Mutations at the interface of a minibinder designed against EspC

The target is the excreted virulence factor EspC (Type VII ESX diderm) from Actinoplanes, and the sequence used may be one domain of the protein. Its site is a long, mostly helical surface of leucine, valine and phenylalanine side chains interspersed with polar and charged residues.

Target sequence: MPKEHEELGVDLYHLWLAGDKFLPAVAAQFEGARRELFASETADQCFRRPTEFHSGDVGPVLGSLTQLRQMLAGVLQDSAENLHAAGDALKLASEVYAETDLRAARELSDLRDDAGKGEF

The binder has 63 residues, with two helices joined by a loop. Starting sequence: SIKEEIIAEFREVTKAKILEELDEIDENGGELTEEDKEILAEIFVNPIVKAVSALIDVVLELL

Computed backbone of the complex, before any changes:
């Protein structure tokens, strides 16, 4: 069972704050990491094999490095999107829980009042 | 600190997995030197660890 309403209210506020501020701030760090990862692509040219210079085609090493980078960048982007979505869900959950608790308390009070008015 | 220990372990595990992927890329075993793979693994792991470190900061502050 939840503790006192005052402690529940503080816990719900912290949950809302995590959703509104902290998770979006972390999502921004993931987006920055993704940009940093893509910016590092220029370093890949240092790892070309001599035979790749002559063909004009992307060799197997550079092509595979691009695939790995794209996979990691995709994970970072998906994680950022999930953090934003989780933040939105936390804000909604905190608001719904608070509303549901107030409604439940009012309904219980009304039911007890009706029972006290006398059923024989 | 607990944060520093978690980040160090995450970095080591993540770097090891990236090195495994780099080994698979180097199918013929001579196209990337071991130093090349080390440099590439650092390039890939650094931005990931930075982002995860920010997540760990938030998790520990909320606890």
């Amino acid at each position: 069972m939840p503790k006192e309403h005052e402690e529940l209210g503080v816990d719900l506020y912290h949950l809302w704050l995590a959703g509104d501020k902290f998770l979006p701030a972390v999502a921004a760090q993931f987006e920055g990491a993704r940009r940093e990862l893509f910016a590092s692509e220029t370093a890949d040219q240092c790892f070309r094999r001599p035979t790749e210079f002559h063909s004009g085609d992307v060799g197997p090493v550079l092509g595979s490095l691009t695939q790995l980078r794209q996979m990691l960048a995709g994970v970072l982007q998906d994680s950022a999107e999930n953090l934003h979505a989780a933040g939105d869900a936390l804000k909604l959950a905190s608001e719904v829980y608070a509303e549901t608790d107030l409604r439940a308390a009012r309904e219980l009070s009304d039911l007890r009042d009706d029972a006290g008015k006398g059923e024989f | 600190s607990i944060k520093e220990e978690i980040i160090a372990e995450f970095r080591e595990v993540t770097k090891a997995k990236i090195l495994e992927e780099l080994d698979e890329i180097d199918e013929n075993g001579g196209e990337l030197t071991e130093e090349d793979k080390e440099i590439l693994a650092e390039i890939f792991v650094n931005p990931i660890v930075k982002a995860v470190s920010a997540l760990i900061d938030v998790v520990l502050e909320l606890l």

At the start, the binder's first helix rests against target Ser64 and Leu68, its loop meets target Arg49, and its second helix runs from target Phe47 past Leu72 and Phe30 to Phe22 and Ala18. All structures and binding changes are computed, not measured, and reflect how a model rates each variant's predicted interface. Each step mutates the working design, meaning the best binder so far, and is compared with it.

Step 1 changes glutamate 31 to phenylalanine, leucine 40 to histidine and isoleucine 48 to leucine. Predicted affinity falls, and the mutations are dropped. In the binder's loop, Phe31 loses the backbone hydrogen bond to target Arg49. In the second helix, His40 keeps target Leu65 but loses Phe47, while Leu48 keeps target Leu76 but loses Leu72. Binder Asp36 and Ile39 also part from Phe47. Uncovering this aromatic ring is a plausible cost, though no single mutation can be blamed.

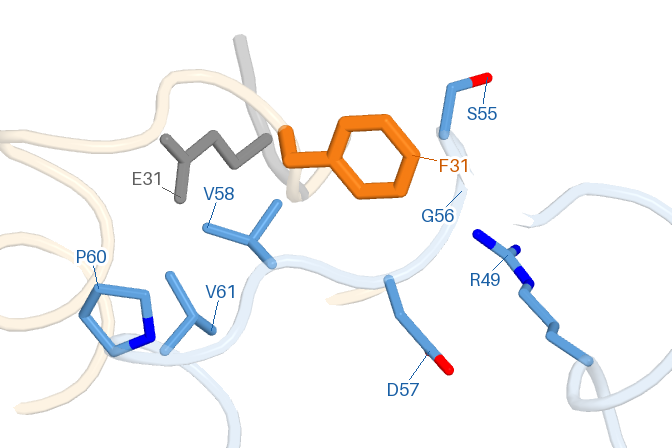
Glutamate 31 to phenylalanine near target Arg49 and Asp57, with the old side chain gray, the new one orange and target residues blue. Each close-up shows one of several predicted models, with close polar atoms joined by dashes; the text follows the consensus of the predictions, so the two can differ.

Step 2 mutates both leucine 40 and alanine 51 to tryptophan. Predicted affinity is much lower, so the starting design stays. Leu40 normally lies against target Phe47 and Leu65, and Ala51 against target Phe30. The variant cannot be placed reliably, so its contacts are unknown, but one or both indole rings may be too large for this face of the helix.

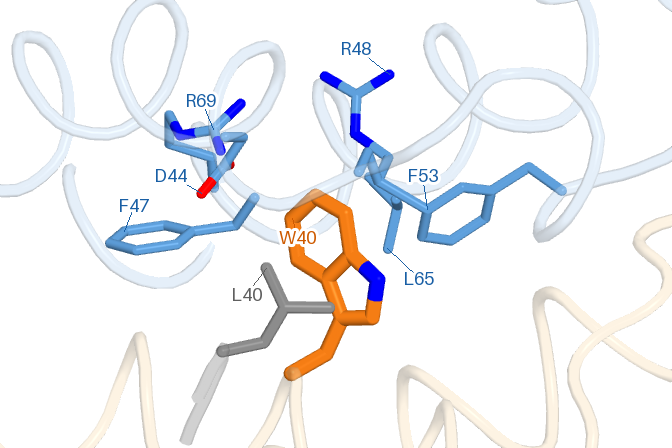
Leucine 40 to tryptophan, with target Phe47, Leu65 and Arg69.

Step 3 combines leucine 32 to isoleucine, isoleucine 43 to glutamine and leucine 55 to valine. Predicted affinity falls sharply, and none is kept. Binder Leu32 and Ile43 only graze the target, whereas Leu55 meets target Val26 and Phe30. A shorter valine might not reach that hydrophobic pair, but the model gives no dependable arrangement in which to check this.

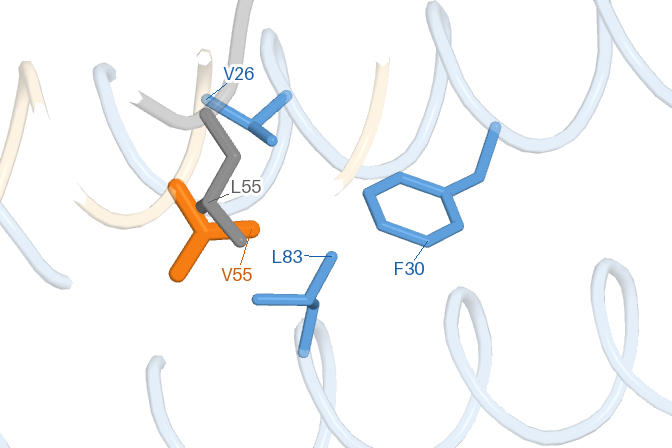
Leucine 55 to valine, with target Val26, Phe30 and Leu83.

In step 4 the mutations are leucine 22 to serine, phenylalanine 44 to tryptophan and valine 58 to glutamine. The variant has far lower predicted affinity and is discarded. In the working design, Leu22 touches target Leu68, Phe44 sits among target Leu37, Leu65, Leu68, Arg69 and Leu72, and Val58 meets target Phe22 and Val26. The new binding mode is uncertain. Making two hydrophobic contacts polar while enlarging the central ring could disturb packing along much of the site.

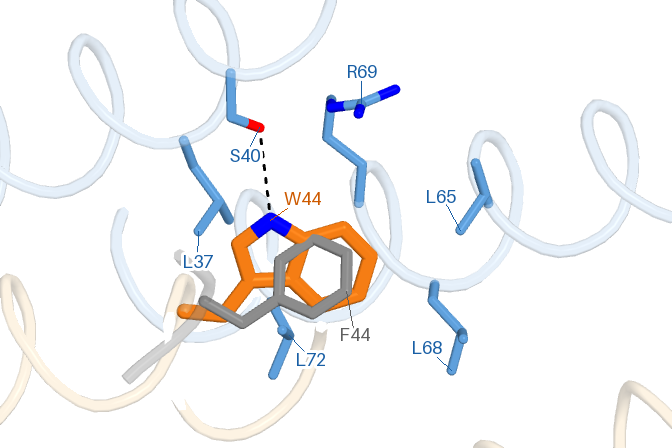
Phenylalanine 44 to tryptophan among target Leu37, Leu65, Leu68 and Leu72.

Step 5 changes asparagine 28 to glutamine, glutamate 31 to glycine and glutamate 61 to leucine. Predicted affinity rises, and all three enter the working design. Near the end of the second helix, Glu61 has no stable partner, but Leu61 lies against target Phe22. Gly31 gives up packing against target Arg49 yet keeps the backbone hydrogen bond, which needs no side chain. Binder position 28 makes no lasting contact in either form. The new pairing of leucine with an aromatic ring is a likely source of the gain, although it is not tested alone.

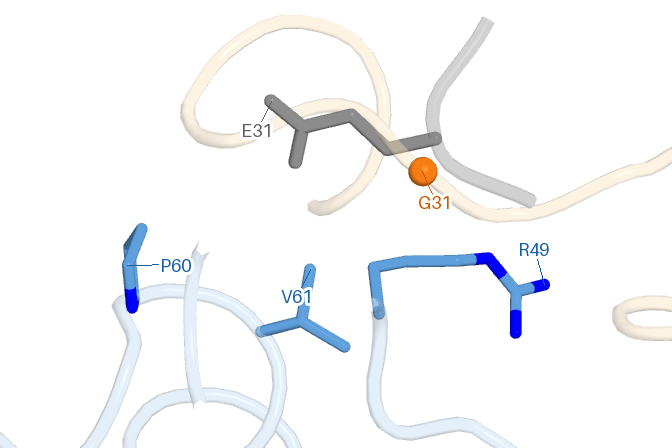
Glutamate 31 to glycine, with target Arg49, Pro60 and Val61.

Step 6 takes phenylalanine 44 to arginine and alanine 54 to glycine. Predicted affinity falls steeply, and both are dropped. Phe44 contacts target Leu37, Leu68, Arg69 and Leu72, and Ala54 touches target Gln29. No trustworthy complex emerges for the variant. Arginine would bring a positive charge among leucines and beside another arginine, while glycine would remove a small contact and could loosen the helix.

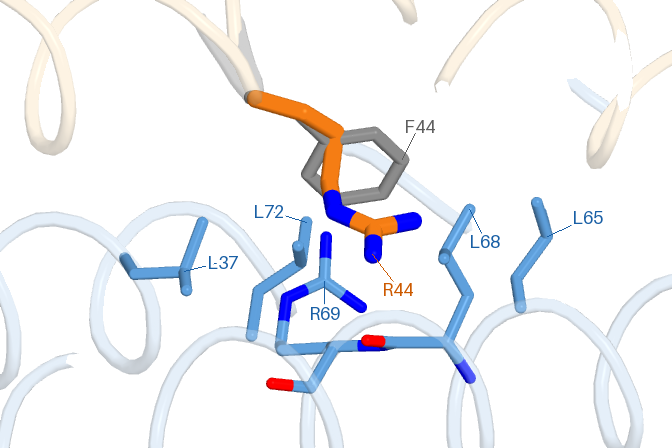
Phenylalanine 44 to arginine, with the variant laid onto the earlier design's pose beside target Leu37, Leu68, Arg69 and Leu72.

Step 7 introduces leucine 22 to valine, aspartate 36 to leucine and phenylalanine 44 to leucine. Predicted affinity is far lower, leaving the working design as it is. In that design, Asp36 touches target Phe47 and forms a salt bridge with target Arg49, which leucine cannot do. The other mutations shrink two side chains facing target Leu68. Lost charge pairing and looser packing may both contribute, though the variant's position is unresolved.

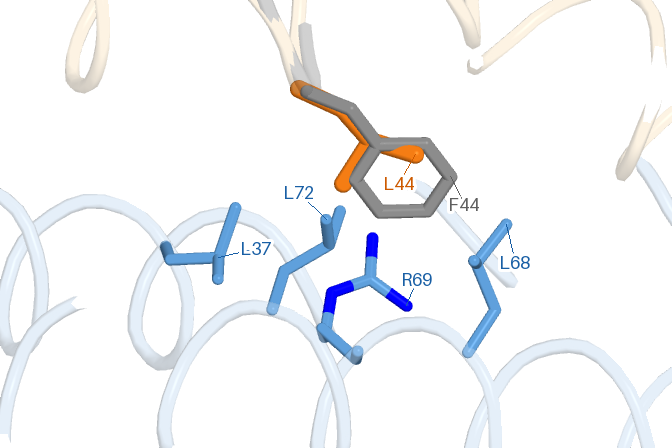
Phenylalanine 44 to leucine, with target Leu37, Leu68, Arg69 and Leu72.

Step 8 pairs leucine 22 to methionine with leucine 40 to aspartate. Predicted affinity falls by a large margin, and the pair is set aside. Met22 preserves the contact with target Leu68. Asp40 still touches target Leu65 and gains salt bridges to target Arg48 and Arg49, but it lies near the like charge of target Asp44. Binder positions 36, 39 and 40 all lose their packing against target Phe47. The new salt bridges apparently cannot make up for the repulsion and the lost hydrophobic contact.

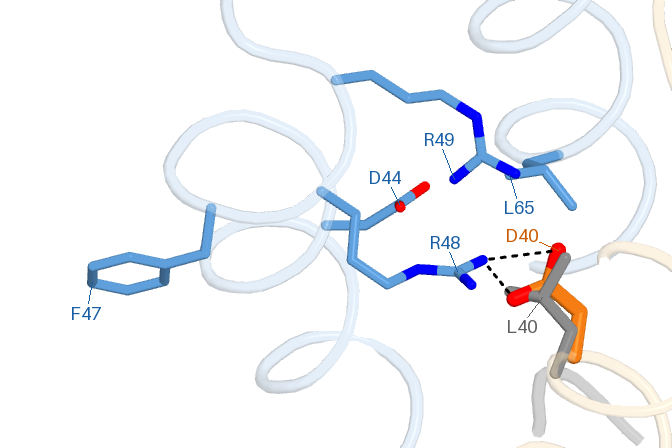
Leucine 40 to aspartate, with target Asp44, Phe47, Arg48, Arg49 and Leu65.

Step 9 changes valine 58 to isoleucine and leucine 61 to phenylalanine. Predicted affinity is lower, and neither is retained. Ile58 still meets target Phe22 and Val26, and Phe61 still meets Phe22. The larger side chains find the same partners, so the contacts do not explain the decline.

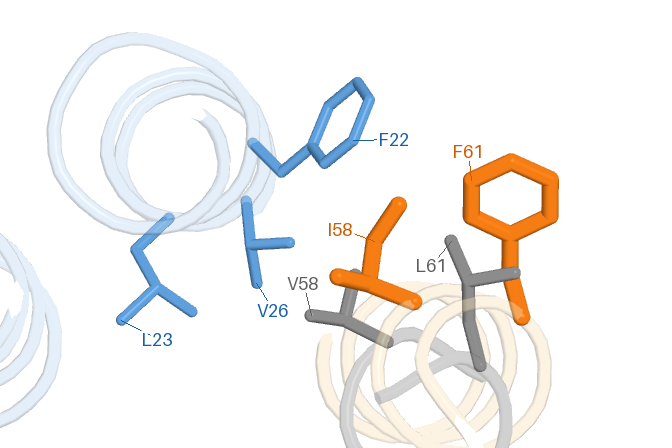
Valine 58 to isoleucine and leucine 61 to phenylalanine, with target Phe22, Leu23 and Val26.

Step 10 changes valine 13 to glutamate and isoleucine 56 to valine. Predicted affinity is higher, and this variant becomes the working design. Neither position, one in each helix, makes a lasting contact with the target before or after. Elsewhere, binder Leu55 regains the contact with target Phe30 seen in the starting design. A subtle shift in how the second helix sits is possible, but the contacts offer no direct explanation.

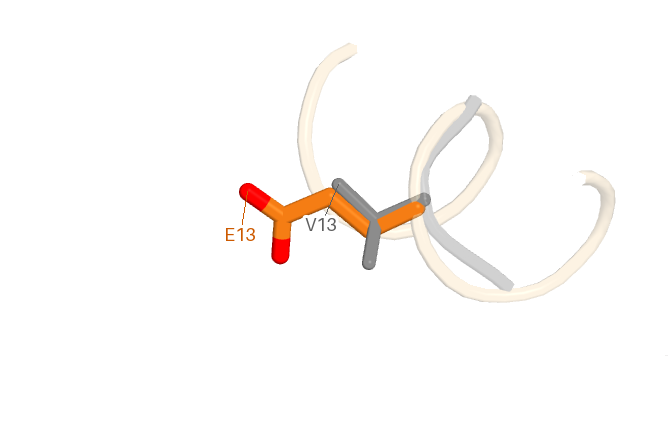
Valine 13 to glutamate, with no target residue close enough to be drawn.

Step 11 combines glycine 29 to leucine, proline 47 to histidine and valine 58 to phenylalanine. Predicted affinity falls greatly, and all are dropped. Gly29 brushes target Pro60 and Val61, Pro47 fits against target Ala33, Glu36 and Leu37, and Val58 meets target Phe22 and Val26. Each replacement adds bulk, so crowding is a reasonable guess in the absence of a reliable modelled complex.

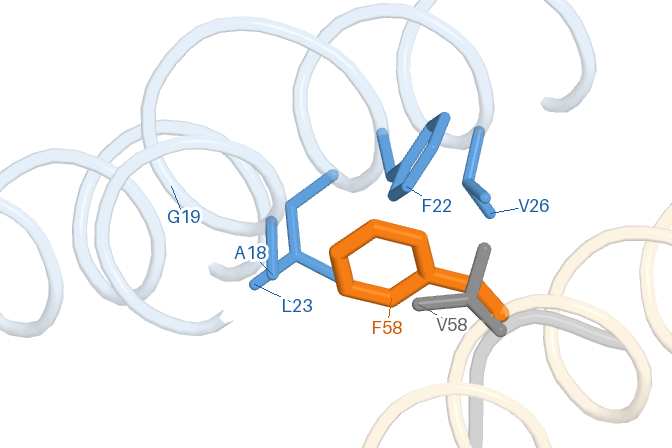
Valine 58 to phenylalanine, with the variant laid onto the earlier design's pose beside target Phe22, Leu23 and Val26.

In step 12 the mutations are isoleucine 39 to leucine and alanine 54 to tyrosine. Predicted affinity is essentially unchanged, and the working design stands. Leu39 maintains the contact with target Phe47. Tyr54 keeps target Gln29 and also reaches Ala25 and Val26, while binder Ile18 and Leu62 pick up target Leu72 and Phe22, respectively. There seems to be room for a ring at position 54, but more contacts need not mean higher predicted affinity.

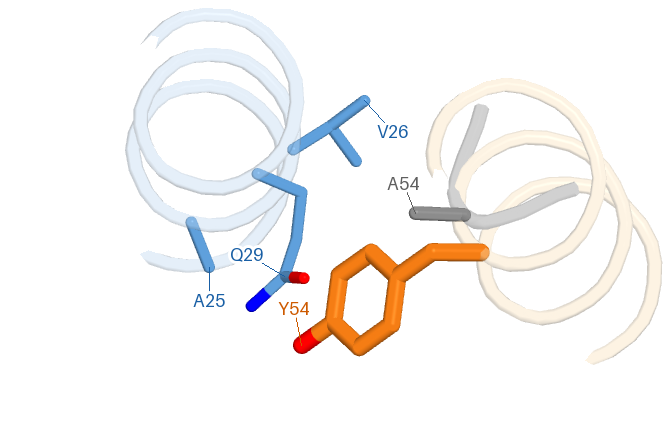
Alanine 54 to tyrosine, with target Ala25, Val26 and Gln29.

Step 13 mutates glycine 31 to glutamate, aspartate 36 to glutamate and alanine 51 to valine. Predicted affinity is much lower, and the variant is discarded. Its placement is too uncertain to yield contacts. Glu31 supports the hydrogen bond to target Arg49 in the starting design, so suspicion falls more on the other two. The longer Glu36 may upset the fit to target Phe47 and Arg49, and the branched Val51 may crowd target Phe30.

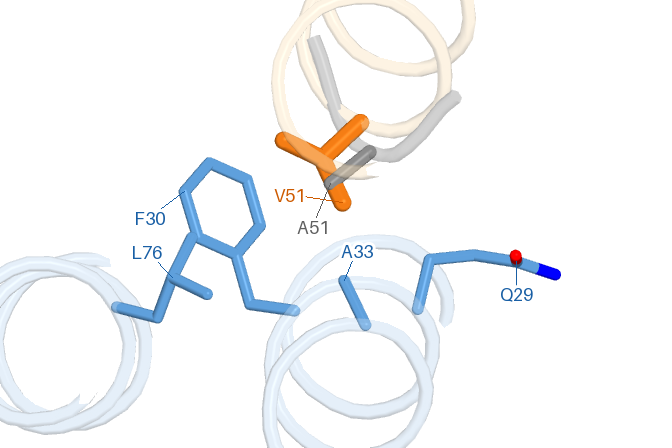
Alanine 51 to valine, with target Gln29, Phe30, Ala33 and Leu76.

Step 14 introduces aspartate 36 to asparagine, valine 52 to isoleucine and leucine 61 to lysine. Predicted affinity falls, and none is carried forward. Neutral Asn36 stays against target Phe47 but loses the salt bridge to target Arg49, and the hydrogen bond from binder Gly31 goes too. Lys61 only skims target Phe22, and position 52 remains marginal to target Phe30. A new contact between binder Ile25 and target Val61 does not appear to offset these losses.

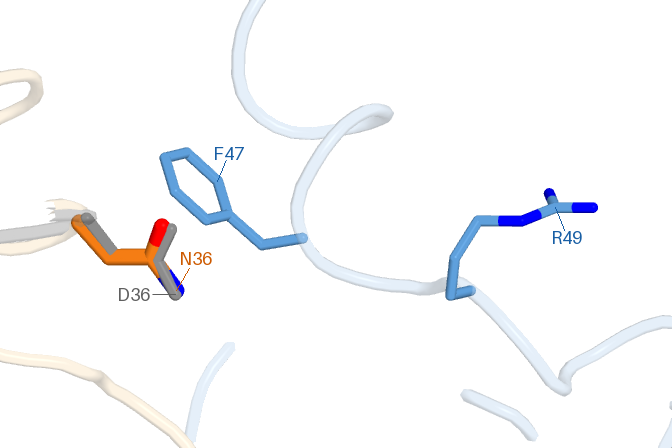
Aspartate 36 to asparagine, with target Phe47 and Arg49.

Step 15 takes threonine 33 to phenylalanine and valine 58 to isoleucine. The result is lower predicted affinity, so both are dropped. In the binder's loop, Thr33 lightly touches target Arg49, whereas Phe33 finds no consistent partner. Ile58 retains target Phe22 and Val26. The contacts explain little, but both variants carrying Ile58 lose ground, which suggests that valine fits better.

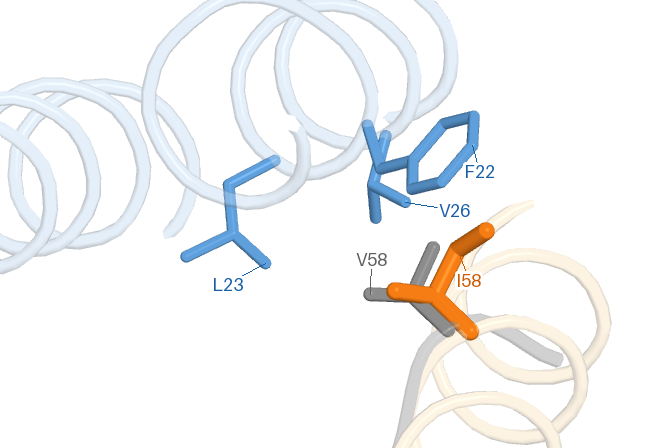
Valine 58 to isoleucine, with target Phe22, Leu23 and Val26.

Step 16 pairs alanine 51 to tryptophan with leucine 61 to tyrosine. Predicted affinity falls sharply, and the working design is kept. The original residues meet target Phe30 and Phe22, respectively, and the model cannot settle where the variant sits. Every variant that enlarges Ala51 fares this way, consistent with a tight space beside Phe30, although each carries other mutations.

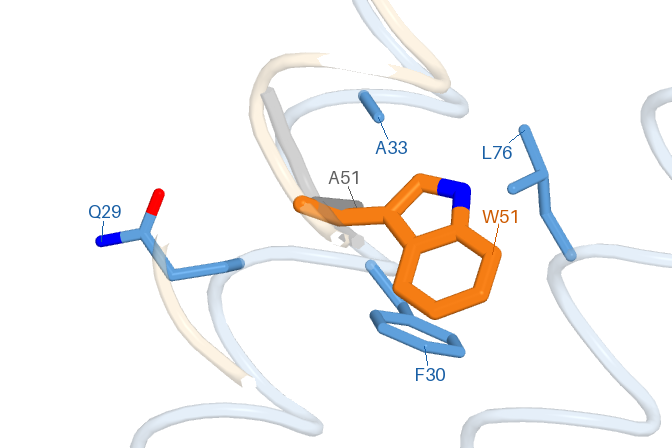
Alanine 51 to tryptophan, with target Gln29, Phe30, Ala33 and Leu76.

Step 17 changes isoleucine 18 to threonine and proline 47 to serine. Predicted affinity is far lower, and neither is adopted. Ile18 makes only glancing contact with target Leu72, while Pro47 rests against target Ala33, Glu36 and Leu37. The new contacts cannot be assigned with confidence. Serine may lack the nonpolar surface of the proline ring, and threonine may weaken the binder's own packing.

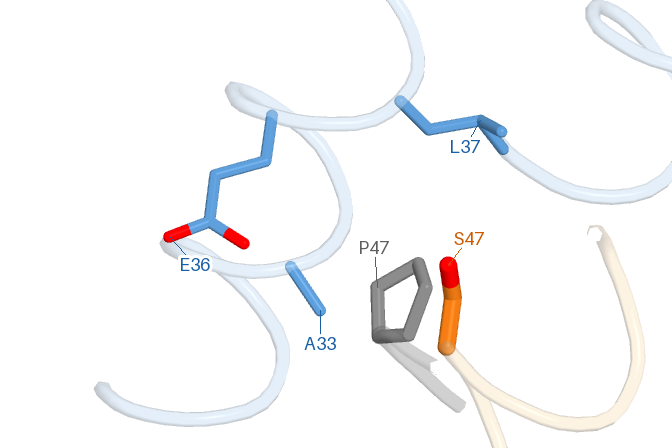
Proline 47 to serine, with target Ala33, Glu36 and Leu37.

The best design overall is the one from step 10, which has a confidently modelled interface and higher predicted affinity than the start. It carries valine 13 to glutamate, asparagine 28 to glutamine, glutamate 31 to glycine, isoleucine 56 to valine and glutamate 61 to leucine.

Final sequence: SIKEEIIAEFREETKAKILEELDEIDEQGGGLTEEDKEILAEIFVNPIVKAVSALVDVVLLLL

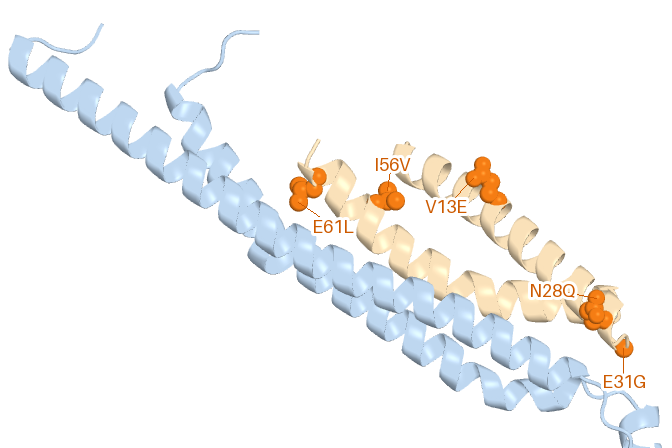
The final complex, with the target pale blue, the binder pale orange and side chains that differ from the start as orange spheres.

Because the mutations come in groups, preferences at single positions are inferences. The predictions favor a closely fitted hydrophobic face on the binder's second helix: Phe44 among target Leu37, Leu68 and Leu72, Ile48 against target Leu72 and Leu76, and Leu40 with an aliphatic residue at 39 covering target Phe47. Further along, they favor compact Pro47 and Ala51 opposite target Ala33 and Phe30, then Leu55, Val58 and Leu61 along target Phe30, Val26 and Phe22. The first helix adds Glu21 and Ile25 against target Leu68.

The favored polar contacts join binder Asp36 and the backbone of Gly31 to target Arg49, and the final model also pairs binder Lys50 with target Glu36. The predictions argue against polar or charged residues at binder positions 40, 44 and 61, added bulk at 47, 51 and 58, and loss of the negative charge at 36. Position 54 accepts a larger side chain, but with no evident gain in predicted affinity.